A protein surface that mixes oily side chains, acidic ones and exposed backbone poses an awkward chemical problem: a binder has to cover the grease without burying polar groups that it cannot pair. The target here, a bacterial Trm112 family protein, offered just such a surface.

Target sequence: MIDKELLEILACPETKEPVHLAEQSLVDELNARIERGEVLNRGGEKVEKTMDGGLVREDRAFLYRIEEDIPIMLIDEAVPLKDLGLQETDATSQ

Starting binder, an 83-residue minibinder: PKDFKDVVKDLFEEMAKEVEDNPELKPLFKKFYKSFMIQLKRIEKEEDDDDDDEEKERNIETIVETLSLQIESFKKLIKKKKQ

Predicted complex (target, then binder):
């Protein structure tokens, strides 16, 4: 589990906005889509490994994956939630 | 041109000095350091690939600005713990 205090220090590498731990429901949905090969990161690479958690800004535009309690804060590896229909708090609008 | 590794090193040394007064924060600093080193290693690989200098410079600027912000956040965390 990622340290709460680490979250207070970390910032989005693109916008410098604070990041927050993604809800488990979002992580579970993304992991299911990853297993189906349906998730591309910003660099155009397929995300192949399921994640232990994620970090998002308040606007939920992008998710940064957490692997083994280490946040992967790379802009090119961020998951664009808008393309997956997961940016809104009501992710089932379709 | 300025060597971004020297800039990043100076910023990390500033954070390390803040930890000297608050040694209980050392494990947190180490986790932060590991996460940031992933970003740095990715940029070092891009230095060997010359296909987009503008994106490379943007990545470097982003890392330096983000680290500076995180140092300020770390200082705020230290202040909160002293209260």

The binder met the target mainly through its second and third helices. Each candidate was made from the best design so far, called the reference, and compared with it. All structures and binding effects described here were computed, not measured.

The first candidate, Gln39Asn, was predicted to gain affinity. In the binder's second helix, glutamine had rested against the target's Met73. Asparagine, one carbon shorter, hydrogen-bonded to the backbone of the target's Pro71 and Met73 and touched Leu74, so its reach apparently suited this loop's exposed backbone. The binder's Lys80 also gained a salt bridge to the target's Glu8. This became the reference.

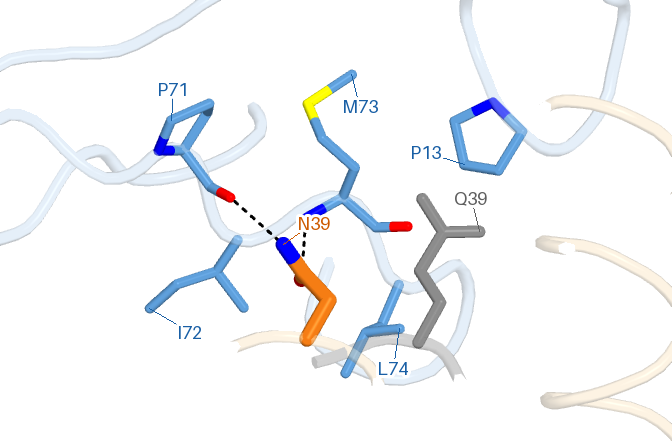
Gln39Asn beside target Pro71, Met73 and Leu74, with the old side chain gray, the new one orange and the target's residues blue. These views use one predicted model apiece and draw its polar contacts as dashes; only those that persist from model to model count as bonds in the text.

Leu28Ile with Glu46Lys was computed to be about equivalent to the reference. In the second helix, Ile28 traded the target's Ile9 for Asp3, while Lys46, in the following loop, made salt bridges to the target's Asp76 and Glu77 where glutamate had no steady partner. A loss may have offset a gain, and neither edit was kept.

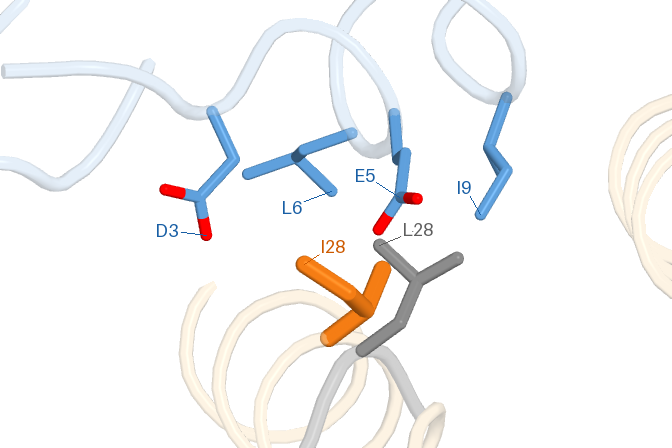
Leu28Ile near target Asp3, Glu5, Leu6 and Ile9.

What Ser35Ile, Glu46Lys and Ile63Phe did together was leave predicted binding about as it was. Ile35 reached the target's Leu6, Ile70 and Pro71, more than serine had, and Lys46 paired with Glu77. But Phe63 only grazed the target, and the binder's Thr62 and Lys80 lost contacts. The reference stood.

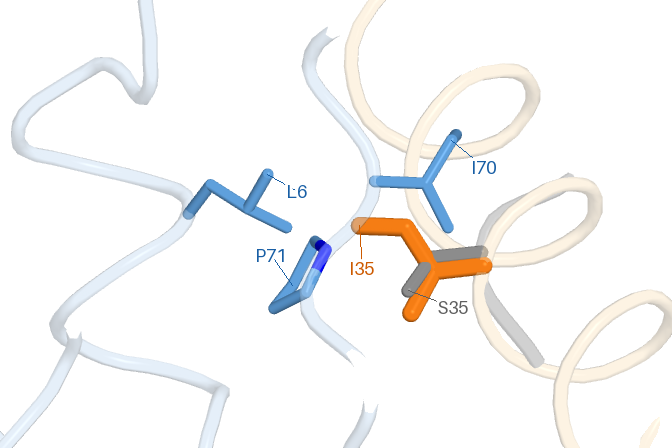
Ser35Ile among target Leu6, Ile70 and Pro71.

With Asn59Gln and Leu69Pro, the modelled grip was far looser. Position 59 had been marginal, and Pro69 still touched the target's Lys16. Proline lacks the backbone hydrogen that a helix needs, though, and may have distorted the third helix, where Thr62 lost the target's Pro13.

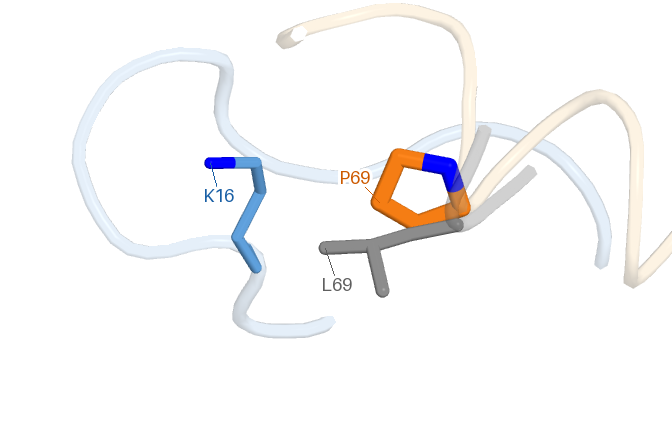
Leu69Pro next to target Lys16.

Where Leu28Ile and Phe32Tyr were made, predicted affinity slipped. Ile28 again let go of the target's Ile9, while Tyr32 kept phenylalanine's contacts with Leu6, Ile9 and Leu10. A hydroxyl could be costly among such oily neighbors, though the two edits were not separated.

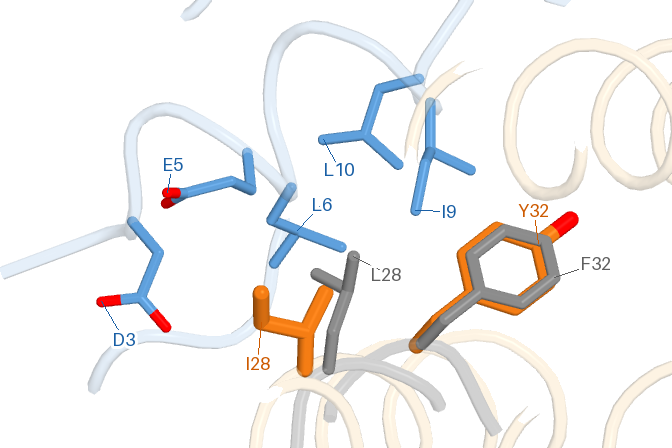
Leu28Ile and Phe32Tyr near target Leu6, Ile9 and Leu10.

The Arg42Leu and Ile43Met variant was expected to lose much of its affinity. Arg42, in the second helix, had lain against the target's Ile72 and Leu74 and formed a salt bridge with Glu77, and Ile43 had also touched Leu74. The variant could not be placed reliably on the target. Leucine can imitate arginine's greasy stem but not its charge, which may have mattered.

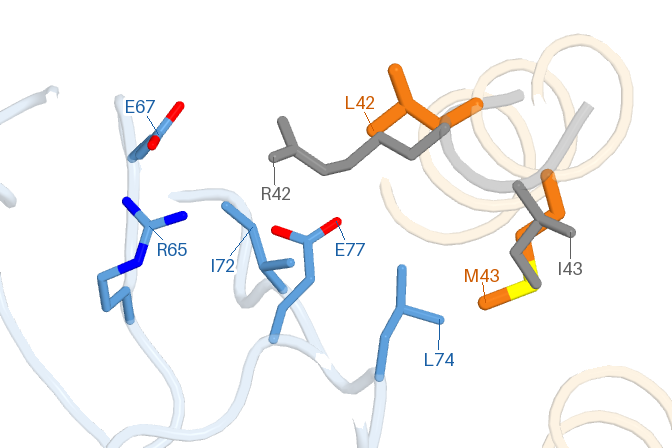
Arg42Leu and Ile43Met laid onto the earlier design's pose, near target Ile72, Leu74 and Glu77.

Against the reference, Arg42Gly, Leu69Phe and Leu77Ile came out far weaker in prediction, with no dependable binding arrangement. Glycine removed both stem and charge at 42 and tends to destabilize helices. The replaced leucines had touched the target's Lys16 and Ile9, respectively, so the blame could be shared.

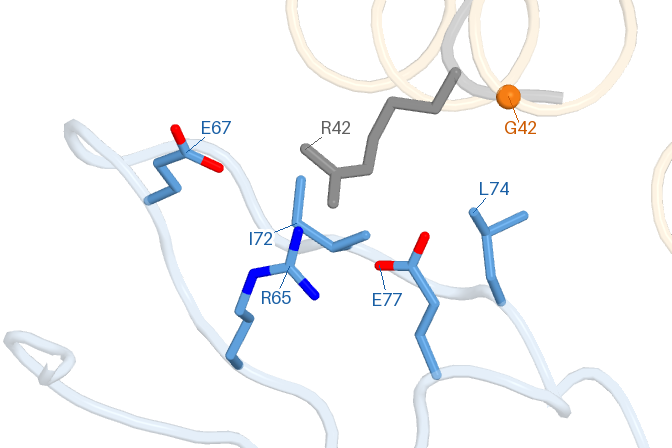
Arg42Gly near target Ile72, Leu74 and Glu77.

What Lys31Glu and Leu77Ala did was sharply reduce predicted binding, leaving the binder's position uncertain. Lys31 had formed a salt bridge with the target's Asp3, which glutamate would be expected to repel. Alanine at 77, in the third helix, offered much less surface to cover the target's Ile9.

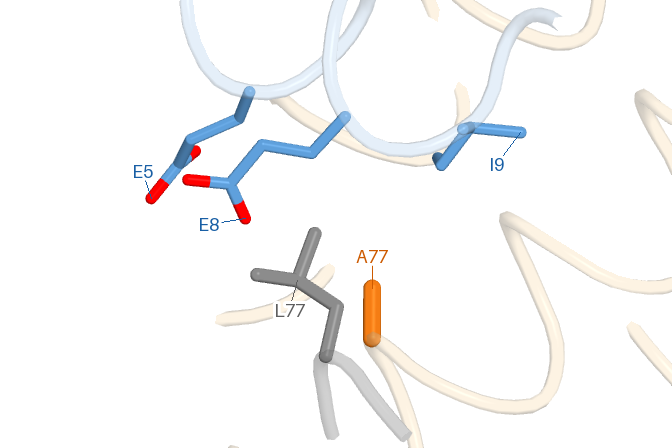
Leu77Ala laid onto the earlier design's pose, near target Glu5, Glu8 and Ile9.

The computed grip of the Leu28Trp, Thr62Tyr and Ser73Val variant was far looser than the reference's. Leu28 had fitted against the target's Glu5, Leu6 and Ile9, Thr62 against Pro13 and Ile75, and Ser73 had brushed Glu8 and Ile9. Three larger side chains may have crowded the interface, but no trustworthy complex emerged to show it.

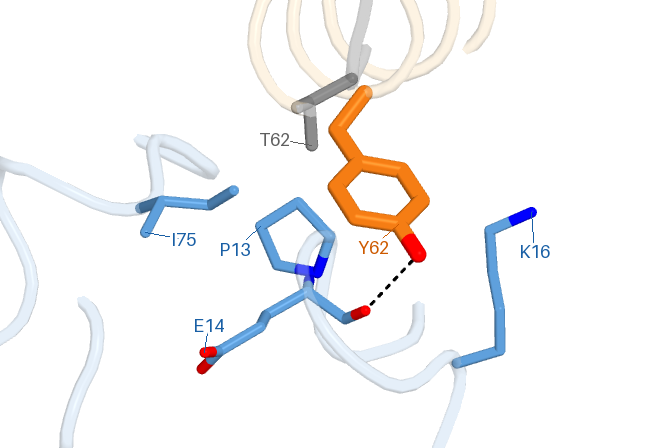
Thr62Tyr near target Pro13, Lys16 and Ile75.

Where Glu46Lys, Asn59Ser and Leu69Tyr were combined, predicted affinity climbed. Lys46 bridged the target's Asp76 and Glu77, Ser59 made no steady contact, and Tyr69 lay against Lys16 as leucine had. The binder's Glu65 and Thr66 also gained contacts with that lysine. Since Lys46 had appeared in two neutral candidates, it could not take sole credit. All three edits entered the reference.

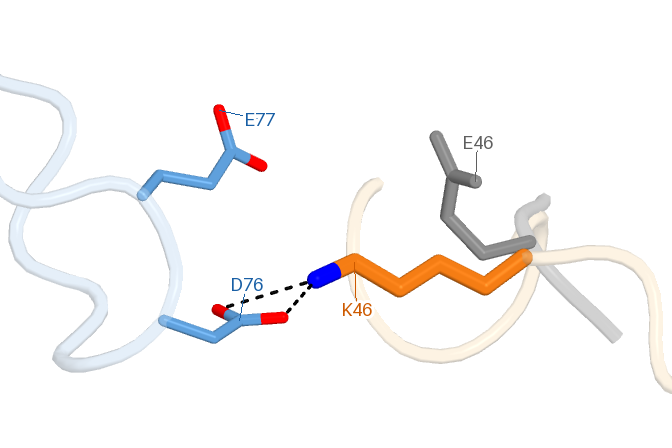
Glu46Lys facing target Asp76 and Glu77.

The Gln70His and Lys81Ala variant was predicted to lose a great deal of affinity. His70, in the third helix, preserved glutamine's contacts with the target's Ile9, Leu10 and Ala11 backbone. Ala81, however, gave up a salt bridge to Glu5, while the binder's Lys80 lost Glu8 and Thr66 lost its hydrogen bond to Lys16. Those polar losses offered a plausible explanation.

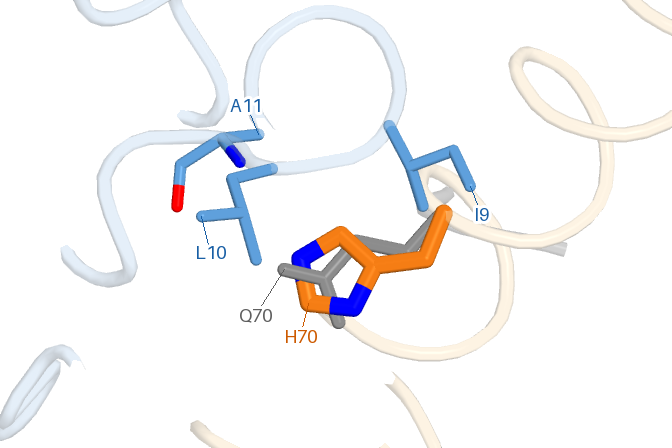
Gln70His beside target Ile9, Leu10 and Ala11.

Compared with the reference, Thr66Asn with Gln70His was modelled as weaker. Asn66 hydrogen-bonded to the target's Pro13 backbone and Lys16 but gave up threonine's snug fit against Ala11, Pro13 and Lys16. His70 shifted its backbone bond from Ala11 to Ile9, and the binder's Thr62 and Glu65 lost contacts. The new bonds apparently did not repay the lost packing.

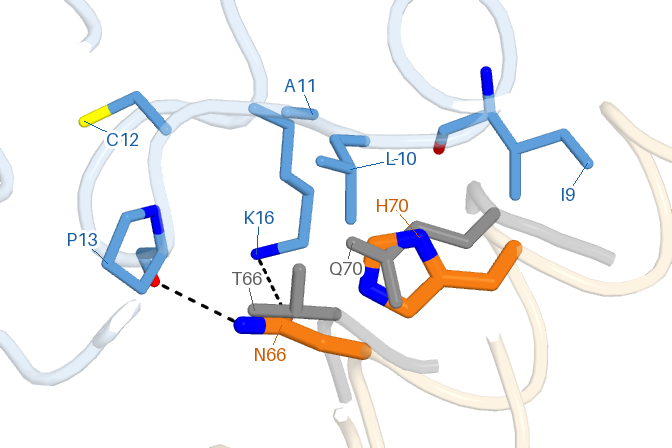
Thr66Asn and Gln70His along target Ile9 to Pro13 and Lys16.

What Leu77Met did, basically, was leave predicted binding unchanged. Methionine kept leucine's contact with the target's Glu5 and added Glu8, suggesting that either long, nonpolar side chain could serve at this edge. Leucine stayed.

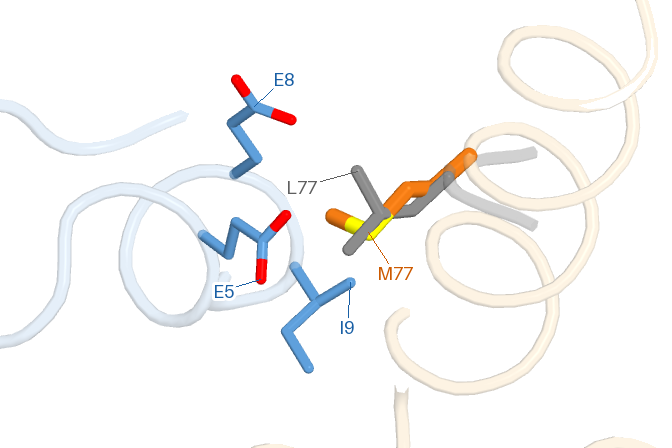
Leu77Met near target Glu5, Glu8 and Ile9.

With Lys31His, Tyr69Glu and Lys81Asp, the predicted grip was looser. His31 found the target's Leu6 and Asp69 but lost the salt bridge to Asp3, and Asp81 lost the one to Glu5. Glu69 still touched the target's Lys16, while the binder's Glu65 let go of it. Making the binder more negative probably suited this acidic target poorly.

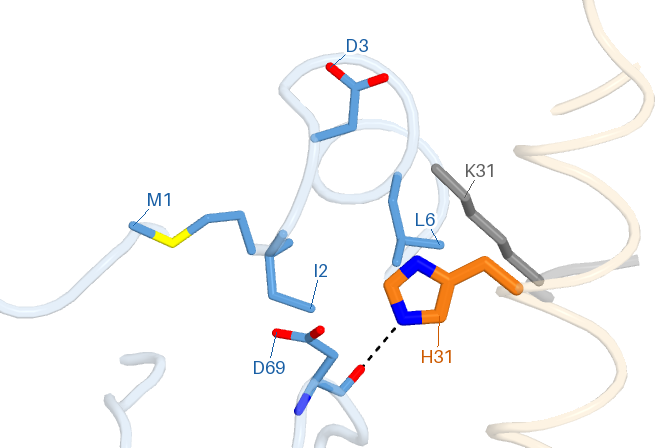
Lys31His near target Asp3, Leu6 and Asp69.

Where Ile38Val and Thr66Asn were made, computed affinity fell. Val38, in the second helix, still met the target's Ile70. Asn66 again exchanged close packing for a bond to the Pro13 backbone, and the binder's Gln70 lost its hold on Leu10 and Ala11. This hinted that threonine helped seat the third helix.

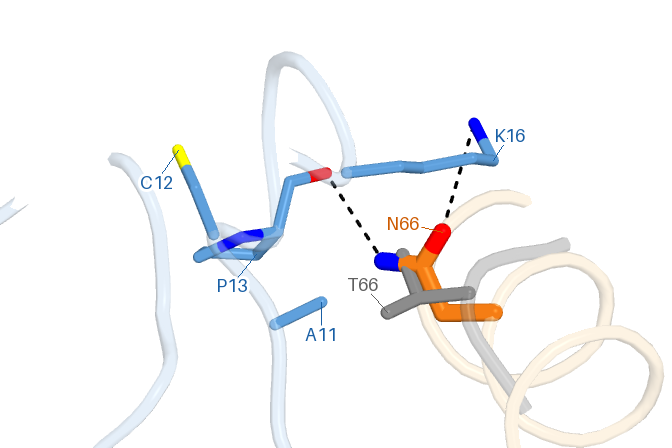
Thr66Asn beside target Ala11, Pro13 and Lys16.

The Ile60Lys and Ser73Asn variant was predicted to gain affinity. Asn73, in the third helix, kept serine's contact with the target's Ile9 and added a hydrogen bond to its backbone. Position 60 had no steady target contact before or after. The new bond was the visible explanation, although the lysine's charge might have helped from a distance. Both edits were carried forward.

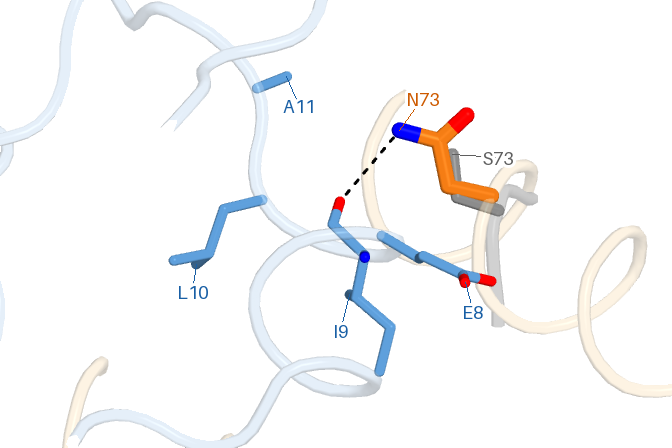
Ser73Asn beside target Glu8, Ile9, Leu10 and Ala11.

Set against the new reference, Thr62Ala, Thr66Asn and Gln70His were far weaker in prediction. Ala62 lost the target's Pro13 and only skimmed Ile75. Asn66 bonded to the Ala11 backbone and still touched Pro13 and Lys16, and His70 kept glutamine's contacts. These modest changes did not fully explain so large a drop.

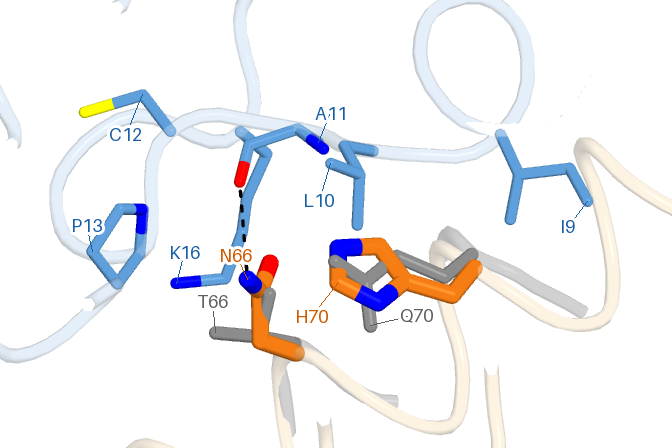
Thr66Asn and Gln70His around target Ile9, Ala11, Pro13 and Lys16.

The best design overall therefore carried Gln39Asn, Glu46Lys, Asn59Ser, Ile60Lys, Leu69Tyr and Ser73Asn. It was predicted to bind far better than the start, with a confidently modelled interface.

Final binder: PKDFKDVVKDLFEEMAKEVEDNPELKPLFKKFYKSFMINLKRIEKKEDDDDDDEEKERSKETIVETLSYQIENFKKLIKKKKQ

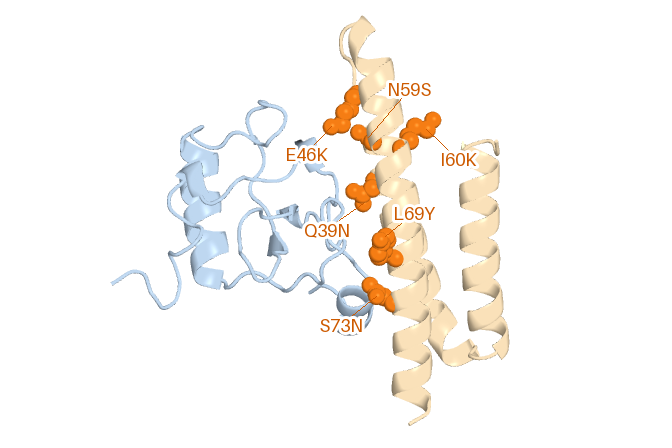
The final complex, with the target pale blue, the binder pale orange and the side chains that differ from the start as orange spheres.

The predictions favored nonpolar cover for the target's Leu6, Ile9 and Leu10, supplied by the binder's Leu28, Phe32 and Phe74, with Ile38 and Ile43 against the target's Ile70 and Leu74. They favored amides that reached exposed target backbone: Asn39 to Pro71 and Met73, Gln70 to Ala11, and Asn73 to Ile9. Only Asn39 was an improvement isolated as a single edit. Compact threonines at binder positions 62 and 66 suited the target's Pro13, with Glu65 and Tyr69 meeting its Lys16.

Around the rim, the predictions favored positive charge: the binder's Lys31 for the target's Asp3, Arg42 and Lys46 for Glu77 and Asp76, and Lys80 and Lys81 for Glu8 and Glu5. They disfavored candidates that removed Arg42, Lys31 or Lys81, put proline in the third helix, placed large aromatics at 28 and 62, or used Asn66 or His70. Those warnings all came from combined edits, so no single substitution was shown to be at fault.